Side-chain recognition between a nanobody and a glyoxalase-family protein

The target was a glyoxalase/fosfomycin resistance/dioxygenase domain-containing protein from Betaproteobacteria, and the binder was a 113-residue nanobody. All structures and outcomes were computed rather than measured, with each effect judged by comparing predicted interfaces.

Target sequence: MPQISPYLSFDGDCAEAMRFYERVLGGKLVALMTYGEGPPELQATVPVAFHGRVLHACLDLDGQTLMASDTAGEACGGPYEGQKGVSLALTYPTVSDAQRVFQALSEHGKVVMPMQRTFWAETFGMAVDQYGTSWLINGGAMS

Starting design: DVQLVESGGGLVQPGGSLRLSCAASESIFRRFPMAWYRQGPGEQRELVAVIKVAGEAFYADSVKGRFTISRDNAKNMVYLLMSNLRPEDTAVYYCNRLGGDPWGQGTQVTVSS

Predicted starting complex, target first:
């Protein structure tokens, strides 16, 4: 069976974003490596101005992984245009955990849909956080 | 608990090819960029190539166009396909996760002119 893991791209703020996700979601940031921390041969693959950019980050969420990096300039797709057309869905057993996480993720971002009751969840909300990641937050059992 | 076993080295003539393999014993292999390094006689260990978890690869200038790094995350394997080998490629080749410790025994590549 294949494993699926989200891999996020940022334009310079991957380290801040991933530390933020560790604080809000919990888990453990098992890797956070910049180009400047790497060997000279790796450093030479990007401009000096990008040595602070993250080559690789990995957040472990109880065996699930959220990975990310910073773009290292224009690849074959042109300039960084943000994250588009994708959302990460979180499901919490309790309404209180869902509301806490929603508030933390949306605080300096954008609330797309406020937390509210739906036919599938006791509470549900949609937000884009300050780093541009889109979240769907479900809380409470459908009973 | 990372164990690293390099293999595939040998004696080869200039212009020849070899494929190195690295077996890792831990599934954390899938969470880290993997790399090949080499150390020639009396030299410091140097990076040869890096492959990120999703497959993007980076190469030292000295091997660009001649070496190809690849990974098989299902088998916890990293490979280095070396083509058009030169005497200066003679070294002990090591694999590791990027920034990792400890090191394996390595595998000797000798390119005789």
């Amino acid at each position: 069976m294949p494993q699926i893991s989200p891999y996020l791209s940022f334009d310079g703020d991957c380290a801040e974003a991933m530390r933020f996700y560790e604080r809000v979601l919990g888990g453990k940031l098992v890797a956070l490596m910049t180009y400047g921390e790497g060997p000279p041969e790796l450093q030479a693959t990007v401009p000096v101005a990008f040595h602070g950019r993250v080559l690789h980050a990995c957040l472990d969420l109880d065996g699930q992984t959220l990975m990310a990096s910073d773009t290292a300039g224009e690849a074959c797709g042109g300039p960084y245009e943000g994250q588009k057309g994708v959302s990460l869905a979180l499901t919490y057993p309790t309404v209180s955990d869902a509301q806490r996480v929603f508030q933390a993720l949306s605080e300096h971002g954008k609330v797309v849909m406020p937390m509210q009751r739906t036919f599938w969840a006791e509470t549900f909300g949609m937000a884009v956080d300050q780093y541009g990641t889109s979240w769907l937050i479900n809380g409470g059992a459908m009973s | 608990d990372v164990q690293l076993v390099e293999s595939g080295g040998g004696l080869v003539q200039p212009g020849g090819s070899l494929r190195l393999s690295c077996a890792a014993s831990e599934s954390i292999f899938r969470r880290f960029p993997m790399a090949w390094y080499r150390q020639g006689p009396g030299e410091q260990r140097e990076l040869v190539a890096v492959i990120k978890v999703a497959g993007e690869a980076f190469y030292a200038d000295s091997v660009k166009g001649r070496f190809t790094i690849s990974r098989d995350n299902a088998k916890n394997m990293v490979y280095l396909l070396m083509s058009n080998l030169r005497p200066e490629d003679t070294a002990v080749y090591y694999c590791n996760r990027l920034g990792g410790d400890p090191w394996g025994q390595g595998t000797q590549v000798t390119v005789s002119s």

Residues are numbered sequentially along each chain, without an antibody numbering scheme. The starting design laid CDR1 across the target's strands. Its Arg31 made a backbone hydrogen bond to target His56, lay against Cys58 and Thr65, and formed a salt bridge with Asp60. Binder Phe32 and Pro33 rested on target Ala31 and His56, respectively. In CDR2, Lys52 hydrogen-bonded to the backbone of target Leu55, Val53 met target Met67, and Phe58 covered the target's helical residues Tyr35, Leu42 and Thr45.

From the framework, Leu47 contacted target Pro39, Glu41 and Leu42. Binder Ala60 also touched that glutamate, while binder Glu46 placed a like charge nearby. Leu98 of CDR3 sat against target Met33 and Pro39.

1. The replacement A54I, in CDR2, ranked better than the starting design. Alanine had made no lasting contact, whereas isoleucine reached target Tyr7. The larger, branched side chain probably helped by covering nonpolar surface on the aromatic ring. This variant became the best design so far.

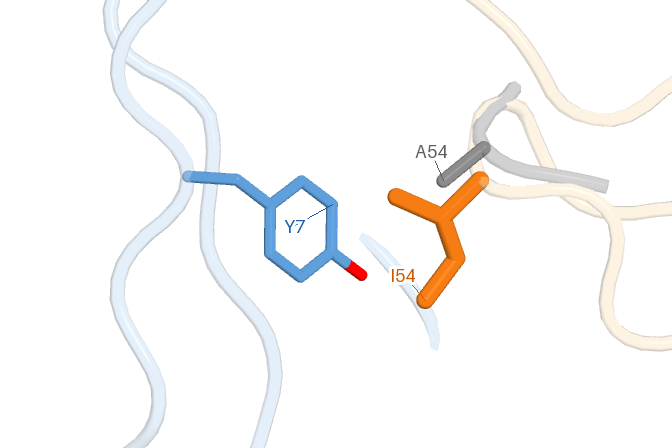
A54I beside target Tyr7, with the old side chain in gray, the new one in orange and the target residue in blue. In every panel, a dashed line is a polar contact in that particular model; the text follows the consensus of the predictions, so the two can differ.

2. With F32L in CDR1, the variant came out far behind in the prediction. Phenylalanine had rested on target Ala31, but leucine only grazed target His56. Neighboring binder residues found new contacts, yet Arg31 lost its salt bridge and Lys52 its bond to the target backbone. The ring may have held the loop in a position that supported both.

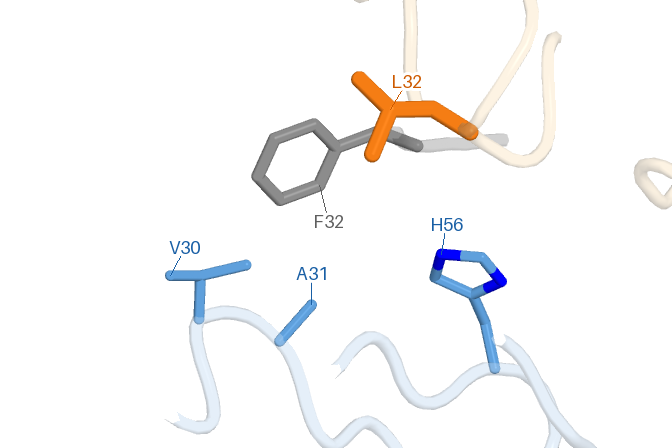
F32L with target Val30, Ala31 and His56.

3. F58Y added a hydroxyl in CDR2 and ranked far worse. Tyrosine retained the three helical contacts and hydrogen-bonded to target Tyr35. However, it lost the contact with target Leu55 that phenylalanine made in the best design so far, and binder Lys52 no longer bonded to that residue's backbone. The new hydrogen bond apparently did not repay the disturbed fit.

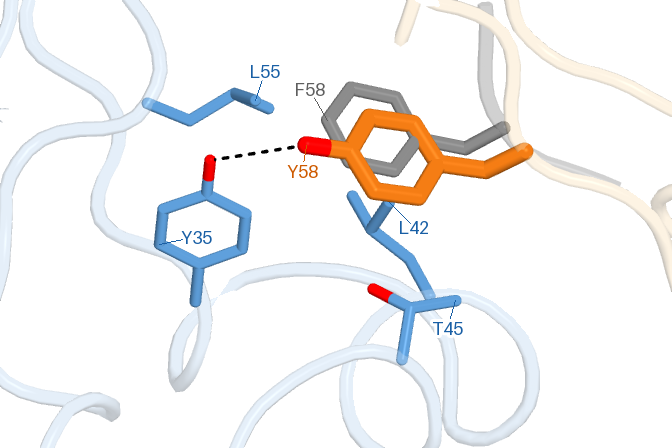
F58Y among target Tyr35, Leu42, Thr45 and Leu55.

4. E26N in CDR1, paired with V53L in CDR2, fell far behind. Asparagine gave up a marginal contact with target Gln3, while leucine met target Met67 as valine had. The bond from binder Lys52 to target Leu55 disappeared, perhaps because its neighbor changed shape, although the two replacements were not tested separately.

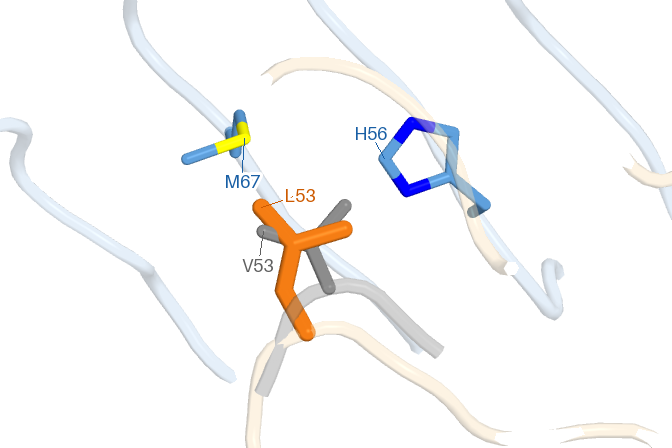
V53L with target His56 and Met67.

5. The CDR2 replacement Y59S ranked worse. Tyrosine had only brushed target Thr45, and serine had no stable partner. Nearby, binder Phe58 left target Tyr35, and binder Lys52 switched its hydrogen bond from Leu55 to that tyrosine. Binder Glu26 gained a bond to target Gln3. Tyr59 may therefore have served mainly to support its neighbors.

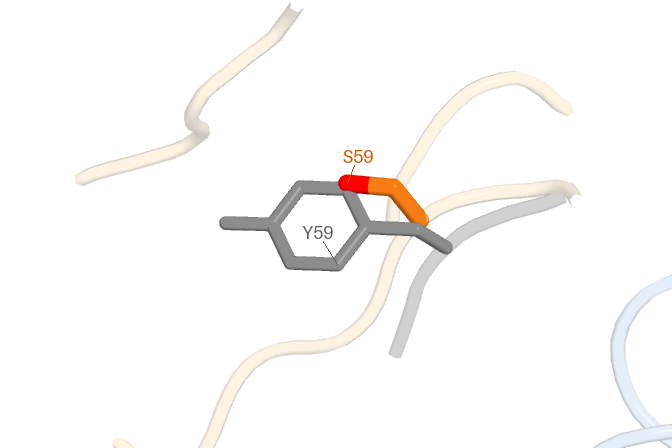
Y59S, with no target residue close enough to be drawn.

6. Combining P33M in CDR1 with L98Y in CDR3 put the variant far behind. Methionine lay on target Leu55, where proline had contacted His56. Tyrosine touched target Met33, Gly38 and Pro39 and hydrogen-bonded to the backbone of Glu37. The binder also shifted, taking its Leu47 off target Glu41 and Leu42. The altered seating plausibly outweighed the local gains.

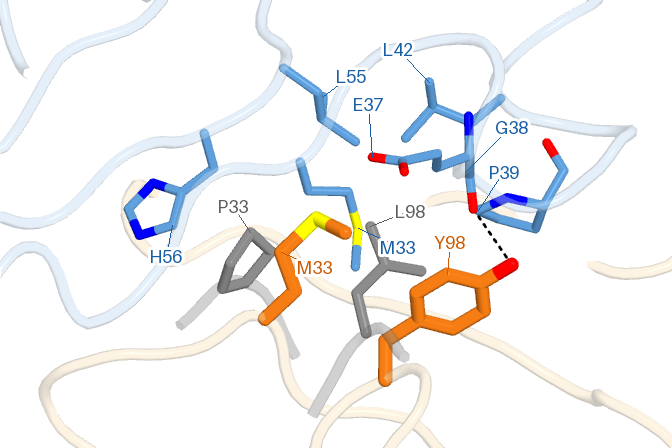
L98Y and P33M with target Met33, Glu37, Gly38, Pro39, Leu42, Leu55 and His56.

7. R30S in CDR1 left the ranking essentially unchanged and was not retained. Arginine had skimmed target Gln3 and Met67, and serine still skimmed Met67. The long, charged side chain seemed to contribute little at this edge of the interface.

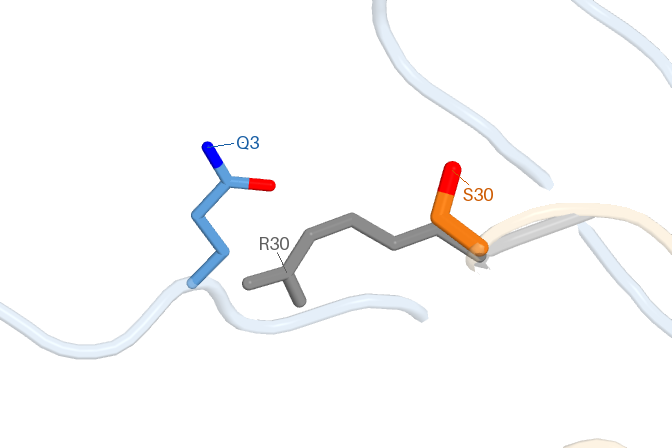
R30S near target Gln3.

8. The variant carrying P33A in CDR1 and I54L in CDR2 ranked far worse. Proline had contacted target His56 and isoleucine target Tyr7, but the altered binder could not be placed reliably, so no new contacts could explain the result. A looser CDR1 or a poorer match to the tyrosine remained conjecture.

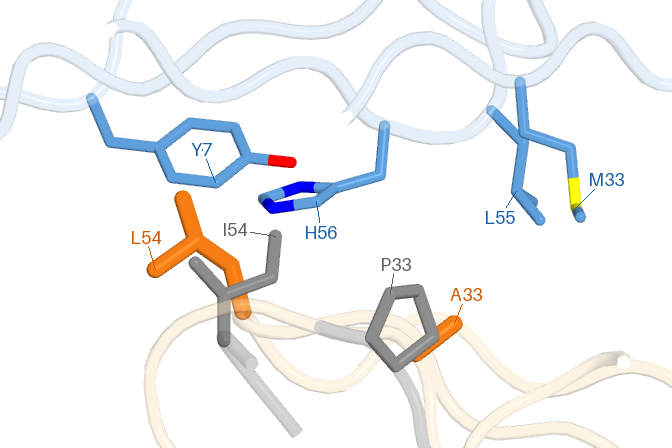
P33A and I54L with target Tyr7, Met33, Leu55 and His56.

9. R31K in CDR1 and F58Y in CDR2 together came out behind. Lysine preserved the salt bridge to target Asp60 and the backbone bond to His56. Tyrosine lost contact with target Tyr35 and Leu55, and binder Leu47 left target Leu42. Since F58Y alone had ranked far worse, it was the likelier cause.

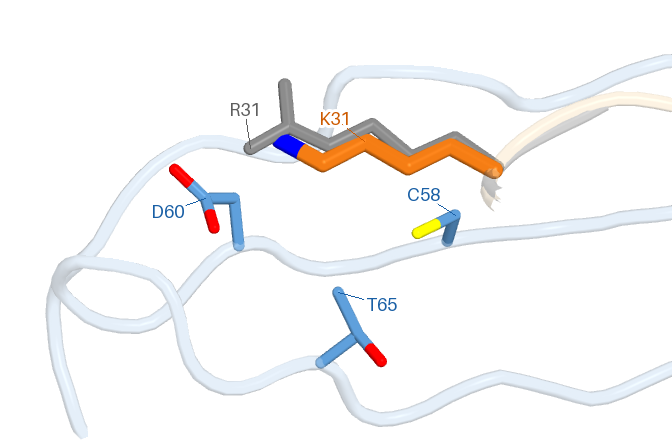
R31K beside target Cys58, Asp60 and Thr65.

10. With E26Y in CDR1 and G99K in CDR3, the design ranked worse. Two faint contacts became firmer, as tyrosine hydrogen-bonded to target Gln3 and lysine lay against target Met33. Binder Lys52, however, lost its bond to the target backbone, which may have cost more than these additions supplied.

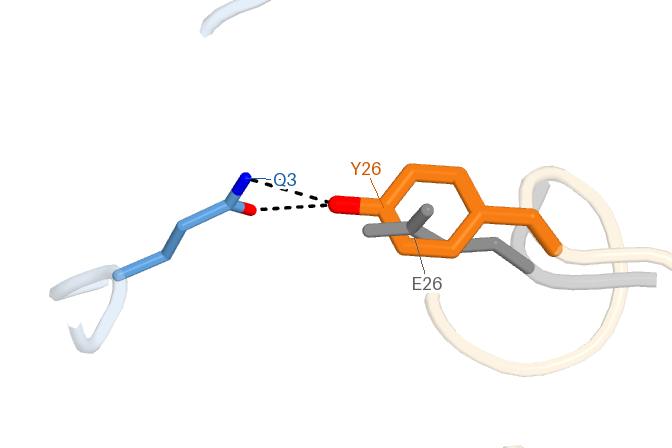
E26Y near target Gln3.

11. With E56I in CDR2 and G99M in CDR3, the design came out ahead. Neither residue at binder position 56 held a lasting contact. Glycine had scarcely reached target Met33, whereas methionine spread over Met33, Glu37 and Gly38. Binder Phe32 also gained contact with Met33 as Leu98 lost it. Methionine's flexible, nonpolar chain offered a plausible explanation, though an indirect effect of E56I could not be excluded. Both replacements joined A54I in the best design so far.

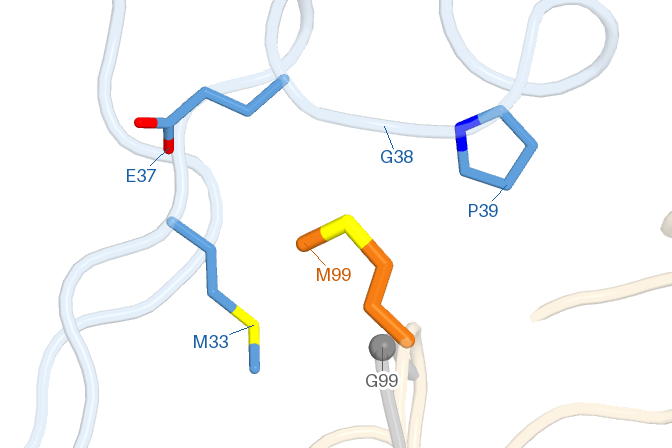
G99M with target Met33, Glu37, Gly38 and Pro39.

12. Y59Q in CDR2 with L98Y in CDR3 ranked worse than that design. Glutamine, like the tyrosine before it, hardly met target Thr45. Binder Tyr98 kept leucine's contact with target Leu42 and added Pro39, but binder Met99 came away from target Met33. Both variants containing L98Y thus lost packing elsewhere, suggesting that the ring was hard to accommodate, although it was never tested alone.

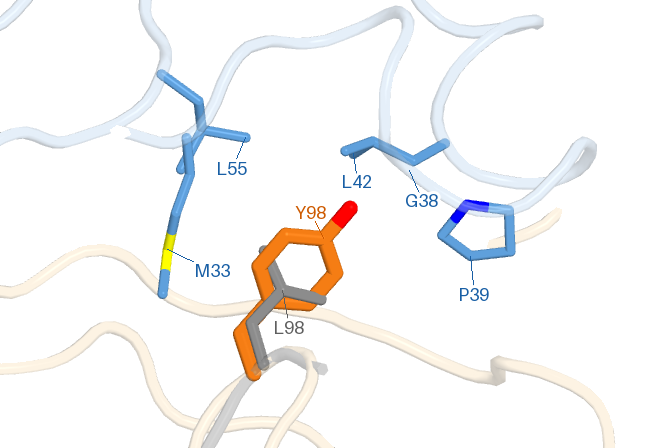
L98Y among target Met33, Gly38, Pro39, Leu42 and Leu55.

13. R30T in CDR1 and D101E in CDR3 finished about level with the best design so far and were not kept. Arginine had rested on target Gln3, while threonine only brushed Gln3 and Met67. Neither acidic residue at position 101 engaged the target steadily. New contacts from binder Phe32 to target Val30 and from binder Leu98 to target Met33 brought no net advantage.

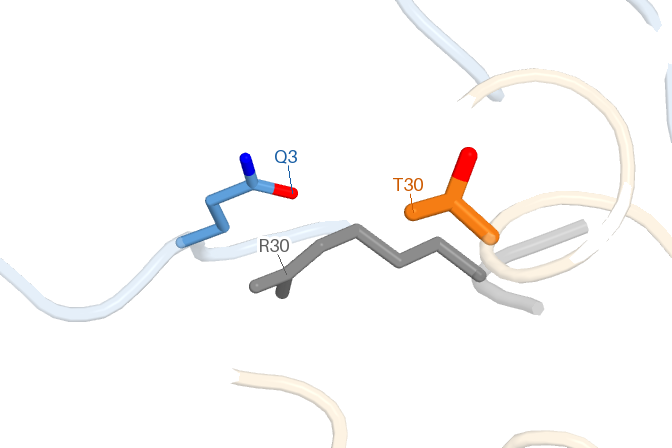
R30T near target Gln3.

14. A variant with R31F in CDR1 and K52L in CDR2 came out far behind. Phenylalanine kept the backbone bond to target His56 and lay against Val30, Asp60 and Thr65, but could not form the salt bridge. Leucine only grazed target Leu55 and lacked a side-chain donor for its backbone. Removing two polar links probably accounted for the decline, despite new contacts from binder Arg30 and Val53.

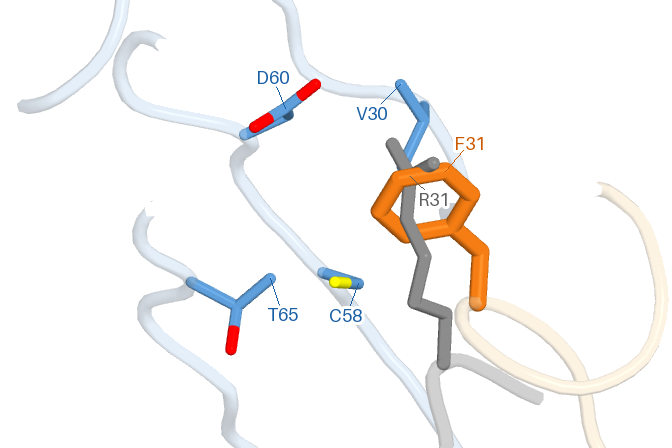
R31F with target Val30, Cys58, Asp60 and Thr65.

15. The CDR1 replacements R31V and P33V ranked worse. Binder Val31 touched target Val30 and Cys58 and kept the backbone bond, but the salt bridge was gone. Binder Val33 met only target His56, whereas proline had also covered Met33 and Leu55, and binder Phe32 left Met33 as Leu98 regained it. Either the missing charge or the thinner CDR1 packing could have been responsible.

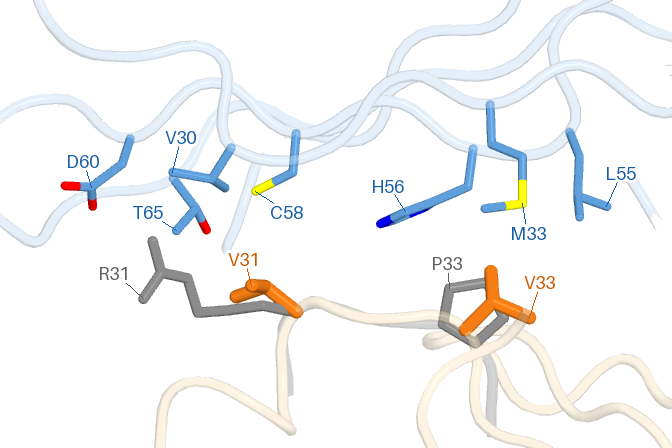
R31V and P33V with target Val30, Met33, Leu55, His56, Cys58, Asp60 and Thr65.

16. R31H in CDR1 combined with K52I in CDR2 ranked far worse. Histidine retained the backbone bond and contacted target Val30, Cys58 and Thr65, but made no salt bridge with Asp60. Isoleucine lay against target Leu55 without hydrogen-bonding to it. Packing again appeared to be a poor substitute for the two polar links.

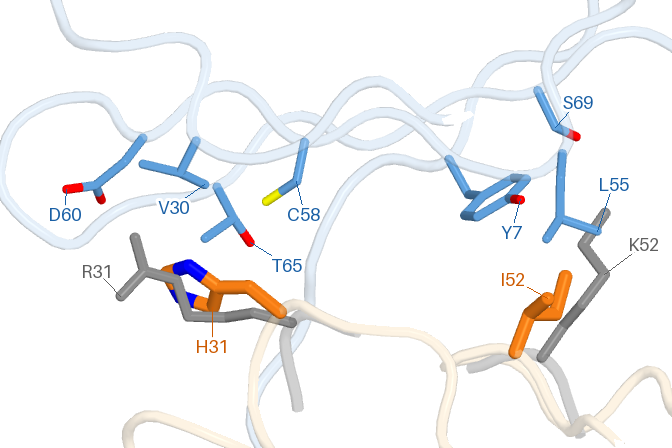
R31H and K52I with target Tyr7, Val30, Leu55, Cys58, Asp60, Thr65 and Ser69.

The best design overall was variant 11, carrying A54I, E56I and G99M. It ranked far better than the start, and its interface was predicted with moderate confidence.

Final design: DVQLVESGGGLVQPGGSLRLSCAASESIFRRFPMAWYRQGPGEQRELVAVIKVIGIAFYADSVKGRFTISRDNAKNMVYLLMSNLRPEDTAVYYCNRLMGDPWGQGTQVTVSS

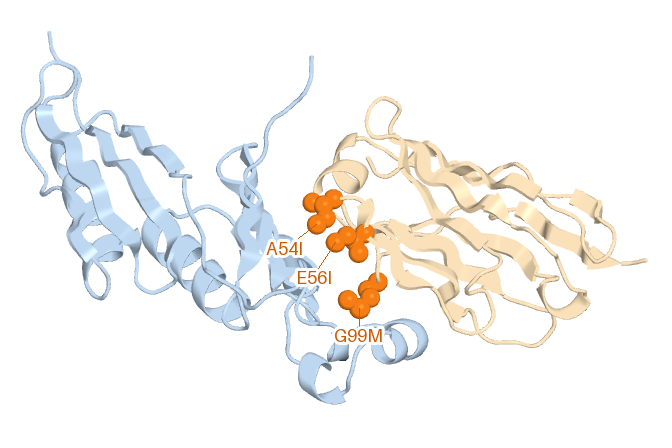
The final complex, with the target in pale blue, the binder in pale orange and the side chains that differ from the start as orange spheres.

Against this target, the predictions favored two polar anchors: a positive side chain at binder position 31 facing target Asp60, and Lys52 donating a hydrogen bond to the backbone of target Leu55. Every variant that lost either link ranked worse, though other changes always accompanied the loss. Around these anchors they favored binder Phe32 and Pro33 on the strands, with Leu47, Phe58 and Leu98 on the helical patch around target Leu42. Gains came with larger nonpolar side chains where small ones had made little contact: isoleucine at 54 against target Tyr7 and, in company with Ile56, methionine at 99 against target Met33, Glu37 and Gly38.

Binder position 30 tolerated small polar residues, and position 101 accepted a longer acidic one. The predictions disfavored exchanging the ring at 32 for leucine or the ring at 59 for serine, adding a hydroxyl at 58 and, less certainly, replacing Pro33 or placing tyrosine at 98. Additional contacts did not help when the polar anchors were lost along the way.